Designing a nanobody against the SRP54 M domain

How can a nanobody cover exposed phenylalanines and methionines while also accommodating the charged side chains and backbone polar groups among them? That is the problem at this largely helical site on an M domain-containing protein, the signal recognition particle SRP54 subunit from Rotaria sp. Silwood2. All structures here are modelled, and each effect on binding is a computed judgment of the interface, not a measurement.

Target: MFSGFGTEFMSKSNERESQARVKKMIYIMDSMNDSELDHPDGAKLFKTQPARYNRVARGASVSIRDVQDLIG

Starting nanobody: QVQLQESGGGLVQTGGSLRLSCKASGRSLIPFMFAWSRQAPGKQREFVASILWAIDVTYYSGSVKGRFTVSRDNAKETVYLQMNDLKPEDSAVYYCAAEDLLREYRTGYPEIYWGRGTQVTVSS

Here is the predicted structure of the unmutated complex.
Amino acid sequence: MFSGFGTEFMSKSNERESQARVKKMIYIMDSMNDSELDHPDGAKLFKTQPARYNRVARGASVSIRDVQDLIG
Amino acid sequence: QVQLQESGGGLVQTGGSLRLSCKASGRSLIPFMFAWSRQAPGKQREFVASILWAIDVTYYSGSVKGRFTVSRDNAKETVYLQMNDLKPEDSAVYYCAAEDLLREYRTGYPEIYWGRGTQVTVSS
């Protein structure tokens, strides 16, 4: 899946809990479109259009709080 | 696309401390894992420490664990490496690197950006 530094992290200590946290992070980000991922404009899109939290949470199969915790 | 600029290197005595900084710019840091690597003359570049930007999770090589601390400041878009109890064998050029984990997940290809490096010299 990952190469470089990501491979070292995923294969070493704290593997199950840390791997789960990283995977959740990746799924959330993968459910965001390019404009939502771009800083600084991405955070404004979520602030002005809060329904985006719902769409991203559904796409990643996580809670809205998980998305808010990642994005702010 | 992402620019990395290291600073804070210099000359320090054995047992001393230094803090390196890596200022990142260009786009959102959320999908990145940041890492410090180092290369001494005649040696291969080696991993030192890493941090996931979004969730603040860290990992250290065995040679530096307990002496070095990696951290980040979201407001300053900066990753730090606090180096304590420095030894002559820590002397190297230290590089900041950033790996875009989301792009790698989507494409299957690594996307790693490197800084220019900062020299750390530990005298006996």

Residues are numbered sequentially along each chain, not by an antibody scheme. Every replacement is in the nanobody, and each design is compared with the baseline, the best design so far.

What happens when E104P and R106S are made together in CDR3? E104 lies against target F2 and hydrogen-bonds to S3, while R106 forms a salt bridge with target D30. Predicted affinity falls sharply, and the model cannot place the nanobody with confidence. Lost polar contacts or a proline-constrained loop could be responsible, but the pair does not separate them.

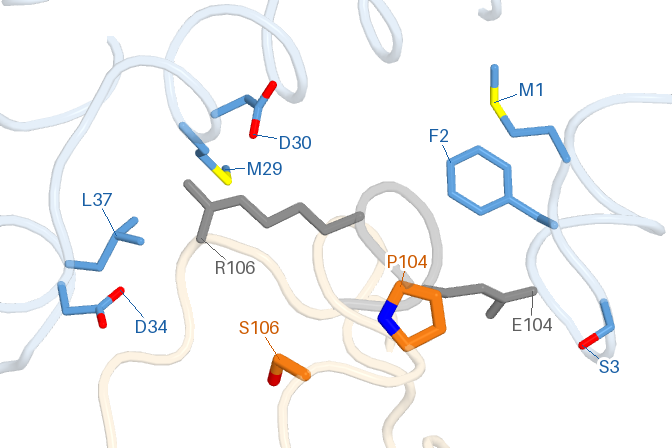
E104P and R106S overlaid on the baseline pose near target F2, S3 and D30, with old side chains gray, new ones orange and target residues blue. Only one of the repeated predictions is pictured each time, with dashes for its possible hydrogen bonds; only those that persist from model to model count as bonds in the text.

How does Y59I fare in CDR2, where the tyrosine rests against target E8 and K12? Predicted affinity is about the same, and the baseline stays. Isoleucine touches target F9, K12 and S13, so an aromatic ring seems unnecessary here.

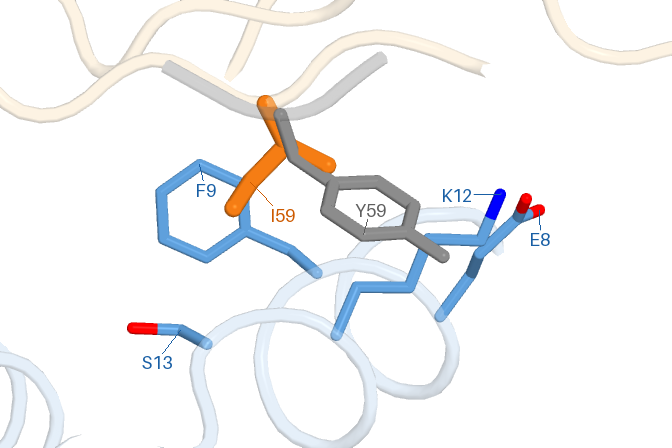
Y59I with target E8, F9, K12 and S13.

What does E99F do? This CDR3 glutamate hydrogen-bonds to the backbone of target F5 and G6. The replacement is predicted to destabilize the complex. The new ring meets F5 but cannot make those bonds, and nanobody M33, V57 and A97 lose contact with target G6, F9 and F5, respectively. Added hydrophobic surface apparently does not pay for leaving the backbone without its partner.

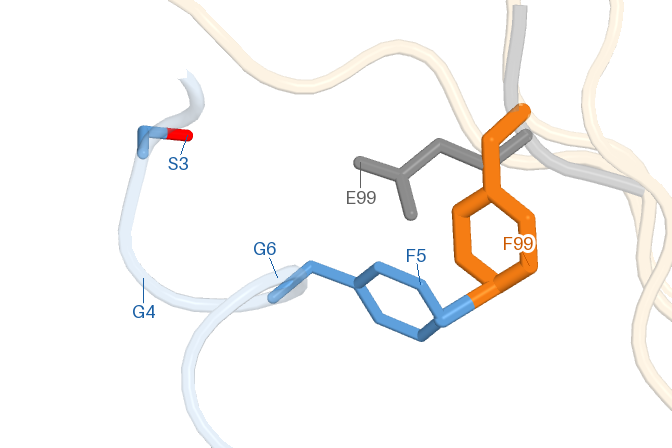
E99F with target S3, G4, F5 and G6.

What is the effect of P31D in CDR1, where proline sits against target M29? Predicted affinity is far lower, and no reliable binding arrangement emerges. A charge beside methionine may be costly, or the loop may need proline's rigidity.

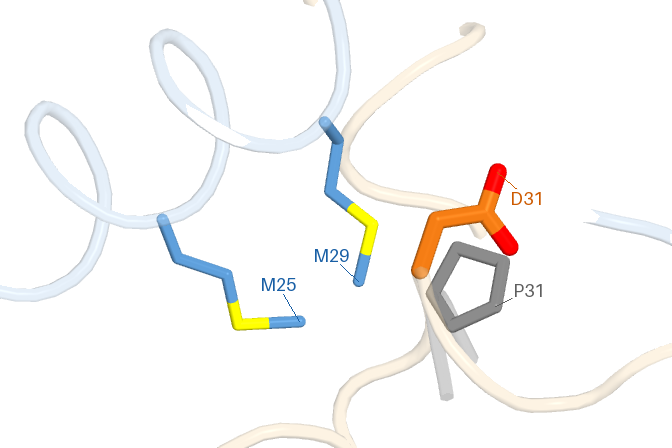
P31D with target M25 and M29.

What follows from E104I alone, at the glutamate that contacts target F2 and S3? Predicted affinity falls. Isoleucine only grazes target T7, the hydrogen bonds to S3 disappear, and nanobody L101 leaves F2, although E99 gains contact with F5. The branched side chain seems a poor fit for this arrangement of the loop.

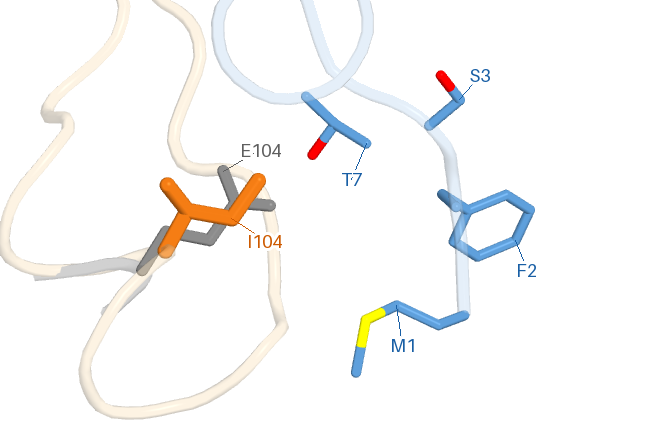
E104I with target M1, F2, S3 and T7.

How does the complex respond to L101V, which shortens a CDR3 leucine touching target F2? Predicted affinity hardly moves, so leucine stays. Valine just brushes target M25, while nanobody E99 and P110 gain contact with target F5 and S3. These gains may offset the loss of F2.

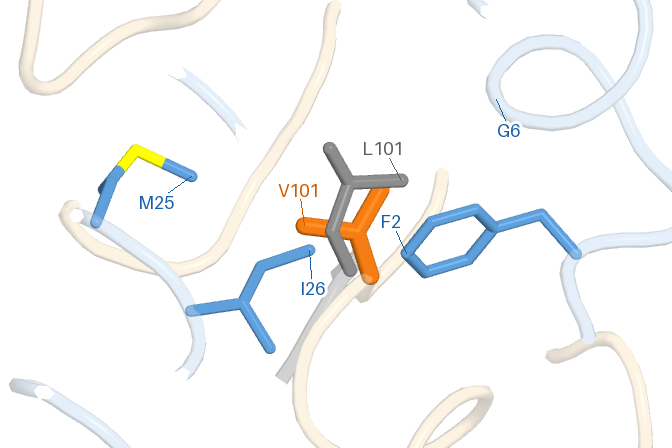
L101V with target F2, G6, M25 and I26.

What about L101Y with E104P? Both original residues touch target F2, and E104 also bonds to S3. The pair is predicted to destabilize the complex severely. Tyrosine lies against target M25, and proline has no lasting partner. Nanobody R106 trades its salt bridge with target D30 for one with D34, R103 pairs with target D38, and L102 and Y105 lose D30 and I26, respectively. CDR3 appears to have slipped, though neither replacement can be blamed alone.

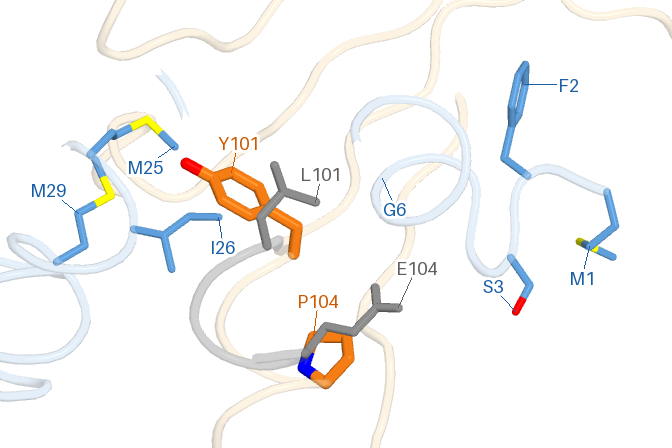
L101Y and E104P with target F2, S3, M25 and I26.

What does V57Q bring to CDR2, where valine touches target F9? Predicted affinity is essentially unchanged, and valine is kept. Glutamine preserves the F9 contact and adds a hydrogen bond to target R21. That bond may gain little because both partners must give up water to form it.

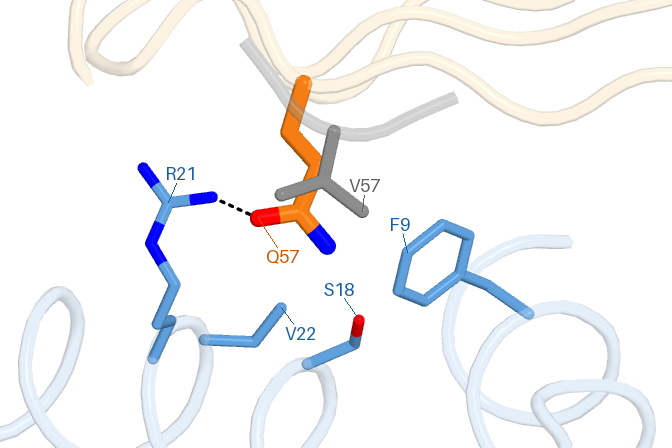
V57Q with target F9, S18, R21 and V22.

How does I30R fare, replacing a CDR1 isoleucine that rests on target M29? Predicted affinity rises, and this design becomes the baseline. Arginine makes only glancing contact with target M29, M32, G42 and I71, while nanobody Y105 gains target Y27. These contacts do not clearly explain the improvement.

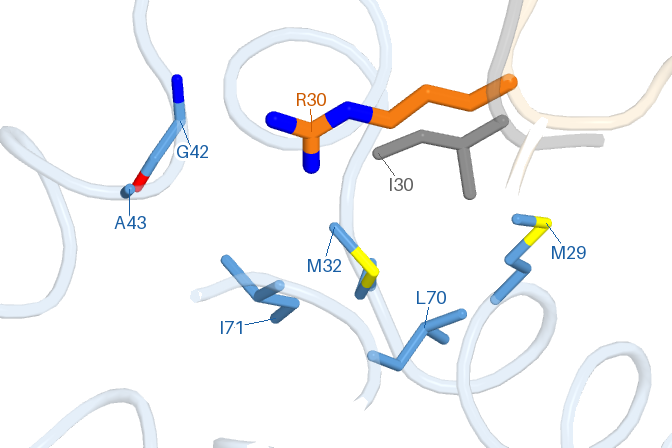
I30R with target M29, M32, G42 and I71.

What happens with L101P and R106Q together? In this baseline L101 lightly touches target G6 and I26, and R106 holds the salt bridge to D30. Predicted affinity drops steeply. Proline skims target M25 and I26, and glutamine keeps only a hydrogen bond to D30. Nanobody R30 settles against target M29, but framework F47 loses F5. The missing charge pair is a plausible cause, as is the proline.

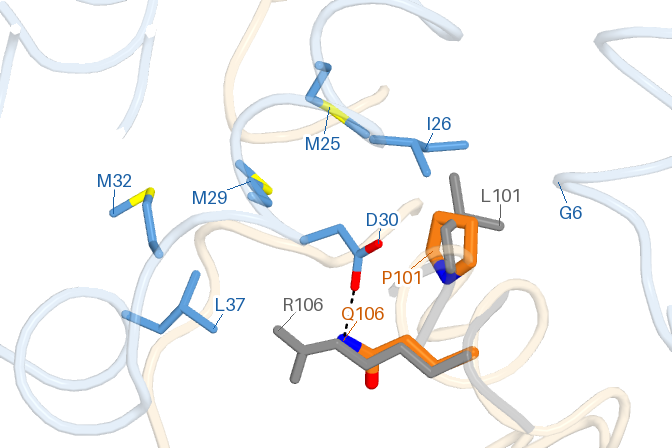
L101P and R106Q with target G6, M25, I26 and D30.

What comes of combining L52V and I55L in CDR2? L52 now touches target V22, and I55 lies against R21, V22 and M25. The combination is predicted to stabilize the complex and becomes the baseline. V52 contacts M25, while L55 covers the same residues as isoleucine and makes a backbone hydrogen bond to R21. The reshaped pair probably fits this helix better, but the credit cannot be divided.

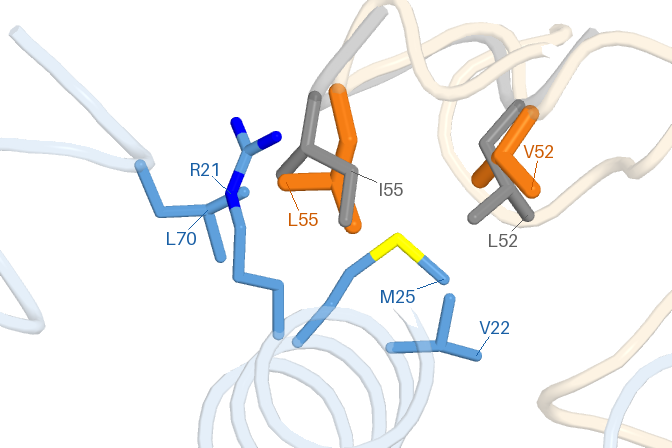
L52V and I55L with target R21, V22, M25 and L70.

How does Y59H perform, with the tyrosine now against target F9, K12 and E15? Predicted affinity stays level, and tyrosine remains. Histidine keeps those neighbors and hydrogen-bonds to E15. Nanobody E99 also gains a bond to the target S3 backbone, and L102 reaches I26. As with isoleucine, the position seems tolerant, and extra contacts bring no clear benefit.

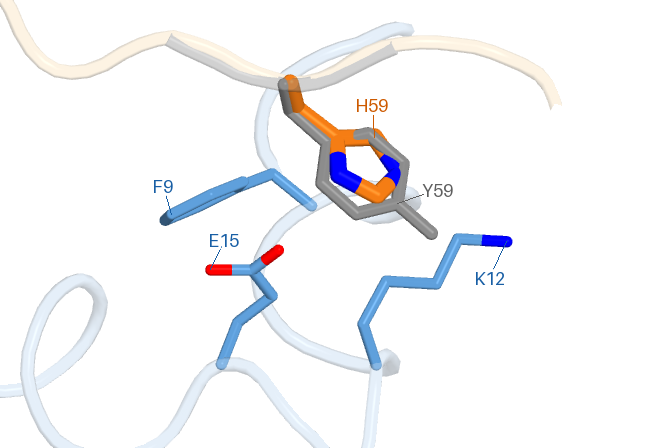
Y59H with target F9, K12 and E15.

What does I112H do in CDR3, where isoleucine grazes target S3, G4 and F5? Predicted affinity is lower. Histidine retains only a faint contact with F5. A polar ring may be a poor neighbor for that phenylalanine, even though the original contact is light.

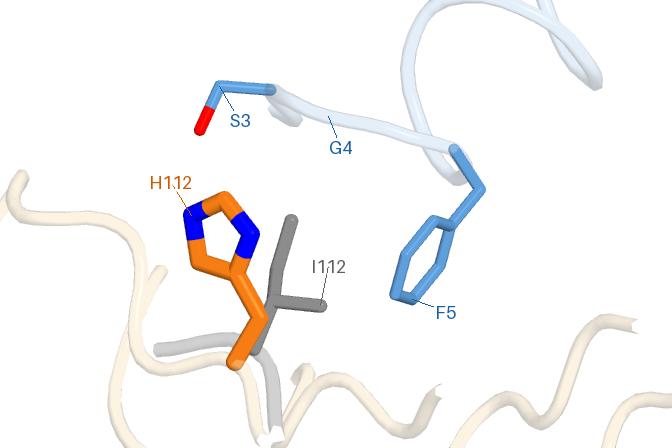
I112H with target S3, G4 and F5.

And I112L, at the same isoleucine beside target S3, G4 and F5? Predicted affinity is much the same, so the baseline stands. Leucine sits more fully against F5. Together with the histidine result, this suggests that aliphatic character matters more here than the exact branching.

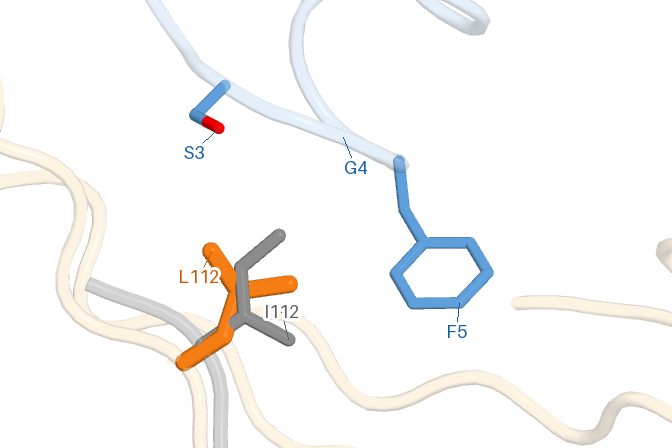
I112L with target S3, G4 and F5.

What is the effect of E104N, now that the glutamate only brushes target M1, F2 and S3? Predicted affinity is higher, and asparagine joins the baseline. It touches target S3 and T7 lightly, so direct contacts do not account for the gain. Unlike in the isoleucine design, the glutamate being replaced has no steady hydrogen bonds to lose, and asparagine may suit the loop's shape.

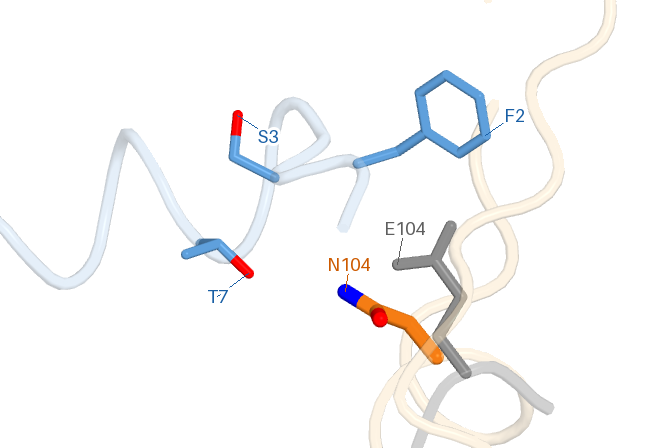
E104N with target F2, S3 and T7.

What happens when N104L is paired with I112L? N104 skims target S3 and T7, and I112 now rests on F5. Predicted affinity shows no clear change, and neither replacement is kept. L104 contacts target G6, and L112 meets F2 and F5. Position 104 therefore does not seem to require a polar side chain, at least alongside L112.

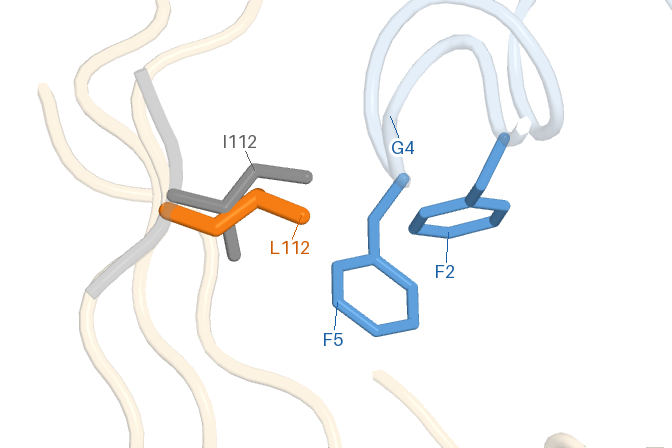
I112L, from the design that also carries N104L, with target F2, G4 and F5.

How do S28G in CDR1 and Y105V in CDR3 fare together? S28 is in marginal contact with target L37, while Y105 spans I26, Y27 and D30. Predicted affinity holds steady, leaving the baseline in place. Glycine brushes target L37 and H39, valine keeps only I26, and nanobody L102 loses M29. Meanwhile, nanobody L29 gains target M32 and G42 and a backbone-to-backbone hydrogen bond with L37. Gains in CDR1 may balance losses in CDR3.

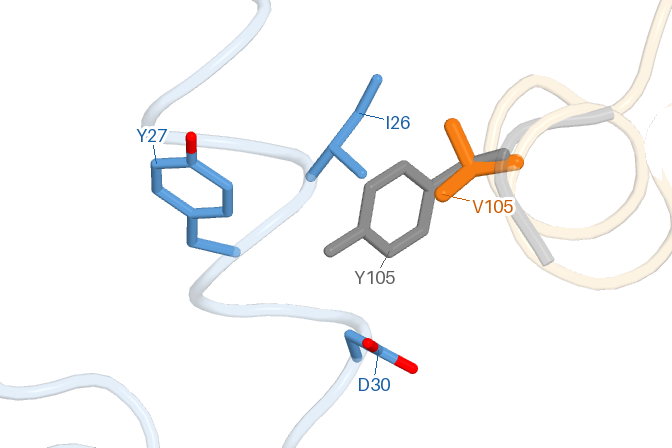
Y105V, from the design that also carries S28G, with target I26, Y27 and D30.

What does E99Q do, swapping an acid for its amide? The glutamate lies against target G4 and bonds to the backbone of F5 and G6. Predicted affinity falls. Glutamine touches target F2 instead, and those bonds vanish. Nanobody F47 loses F5, P110 loses G4, and L55 loses its bond to R21. Since phenylalanine also lowers predicted affinity, the carboxylate itself probably matters, being well suited to the free backbone NH groups at the start of a helix.

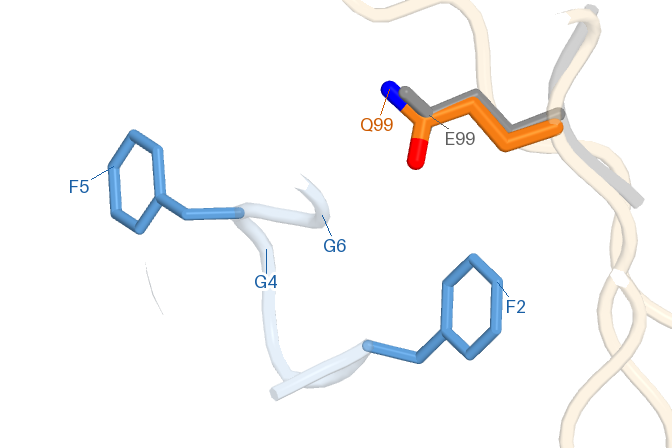
E99Q with target F2, G4, F5 and G6.

What about A54F in CDR2, where alanine sits at the fringe of target M25, M29 and L70? Predicted affinity neither rises nor falls appreciably, and alanine stays. The ring lies against M29, and nanobody L29 gains target G42 and L37, including a backbone bond to L37, but Y59 loses E15. There seems to be room for bulk here without a net reward.

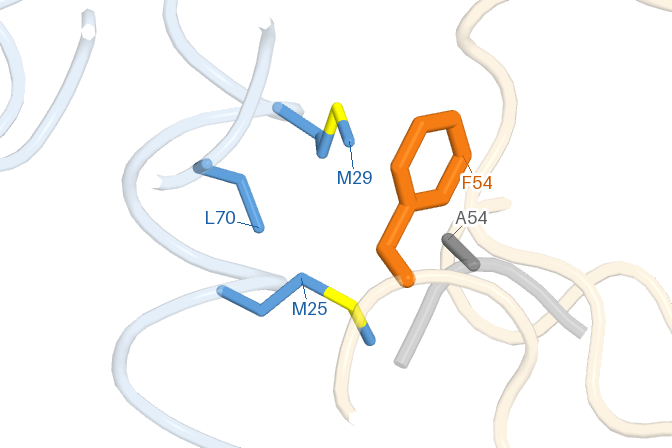
A54F with target M25, M29 and L70.

The best design overall carries I30R, L52V, I55L and E104N. Its predicted affinity is far higher than that of the starting nanobody, and its interface is modelled with confidence.

Final nanobody: QVQLQESGGGLVQTGGSLRLSCKASGRSLRPFMFAWSRQAPGKQREFVASIVWALDVTYYSGSVKGRFTVSRDNAKETVYLQMNDLKPEDSAVYYCAAEDLLRNYRTGYPEIYWGRGTQVTVSS

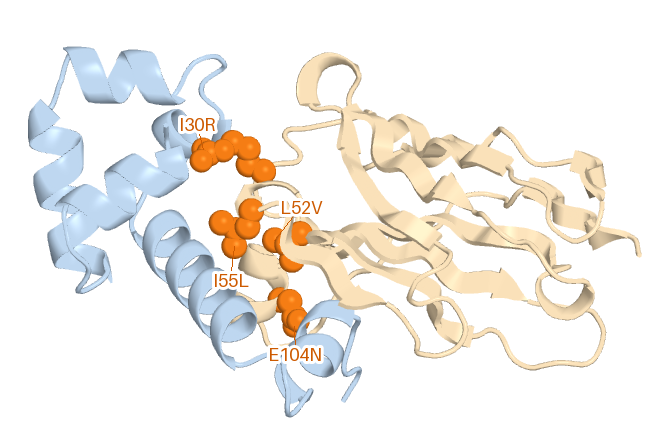
The whole final complex, with the target pale blue, the nanobody pale orange and side chains that differ from the start as orange spheres.

What, then, does this target want from a binder? The predictions favor a hydrophobic enclosure for target F5, supplied by nanobody M33, A35, F47, A97, I112 and W114, with M33, V57 and Y59 covering target F9. They also favor aliphatic side chains along the target helix from R21 to D30: V52 and L55 toward M25, L101 against I26, and L102 against M29, with Y105 alongside.

The polar contacts to preserve are nanobody E99 to the backbone of target F5 and G6 and, less certainly, nanobody R106 to target D30. R106 is never replaced alone, but every design that replaces it has much lower predicted affinity. Arginine at nanobody position 30 and asparagine at 104 are favored for reasons the contacts leave unclear, while positions 54, 57 and 59 accept the alternatives tried.

The predictions argue against giving up the acid at 99, against aspartate in place of P31, against histidine at 112, and against isoleucine at 104 where it displaces bonds to target S3. Proline at 101 or 104 also deserves caution, although it appears only in paired replacements. Added hydrogen bonds or bulk do not by themselves raise predicted affinity.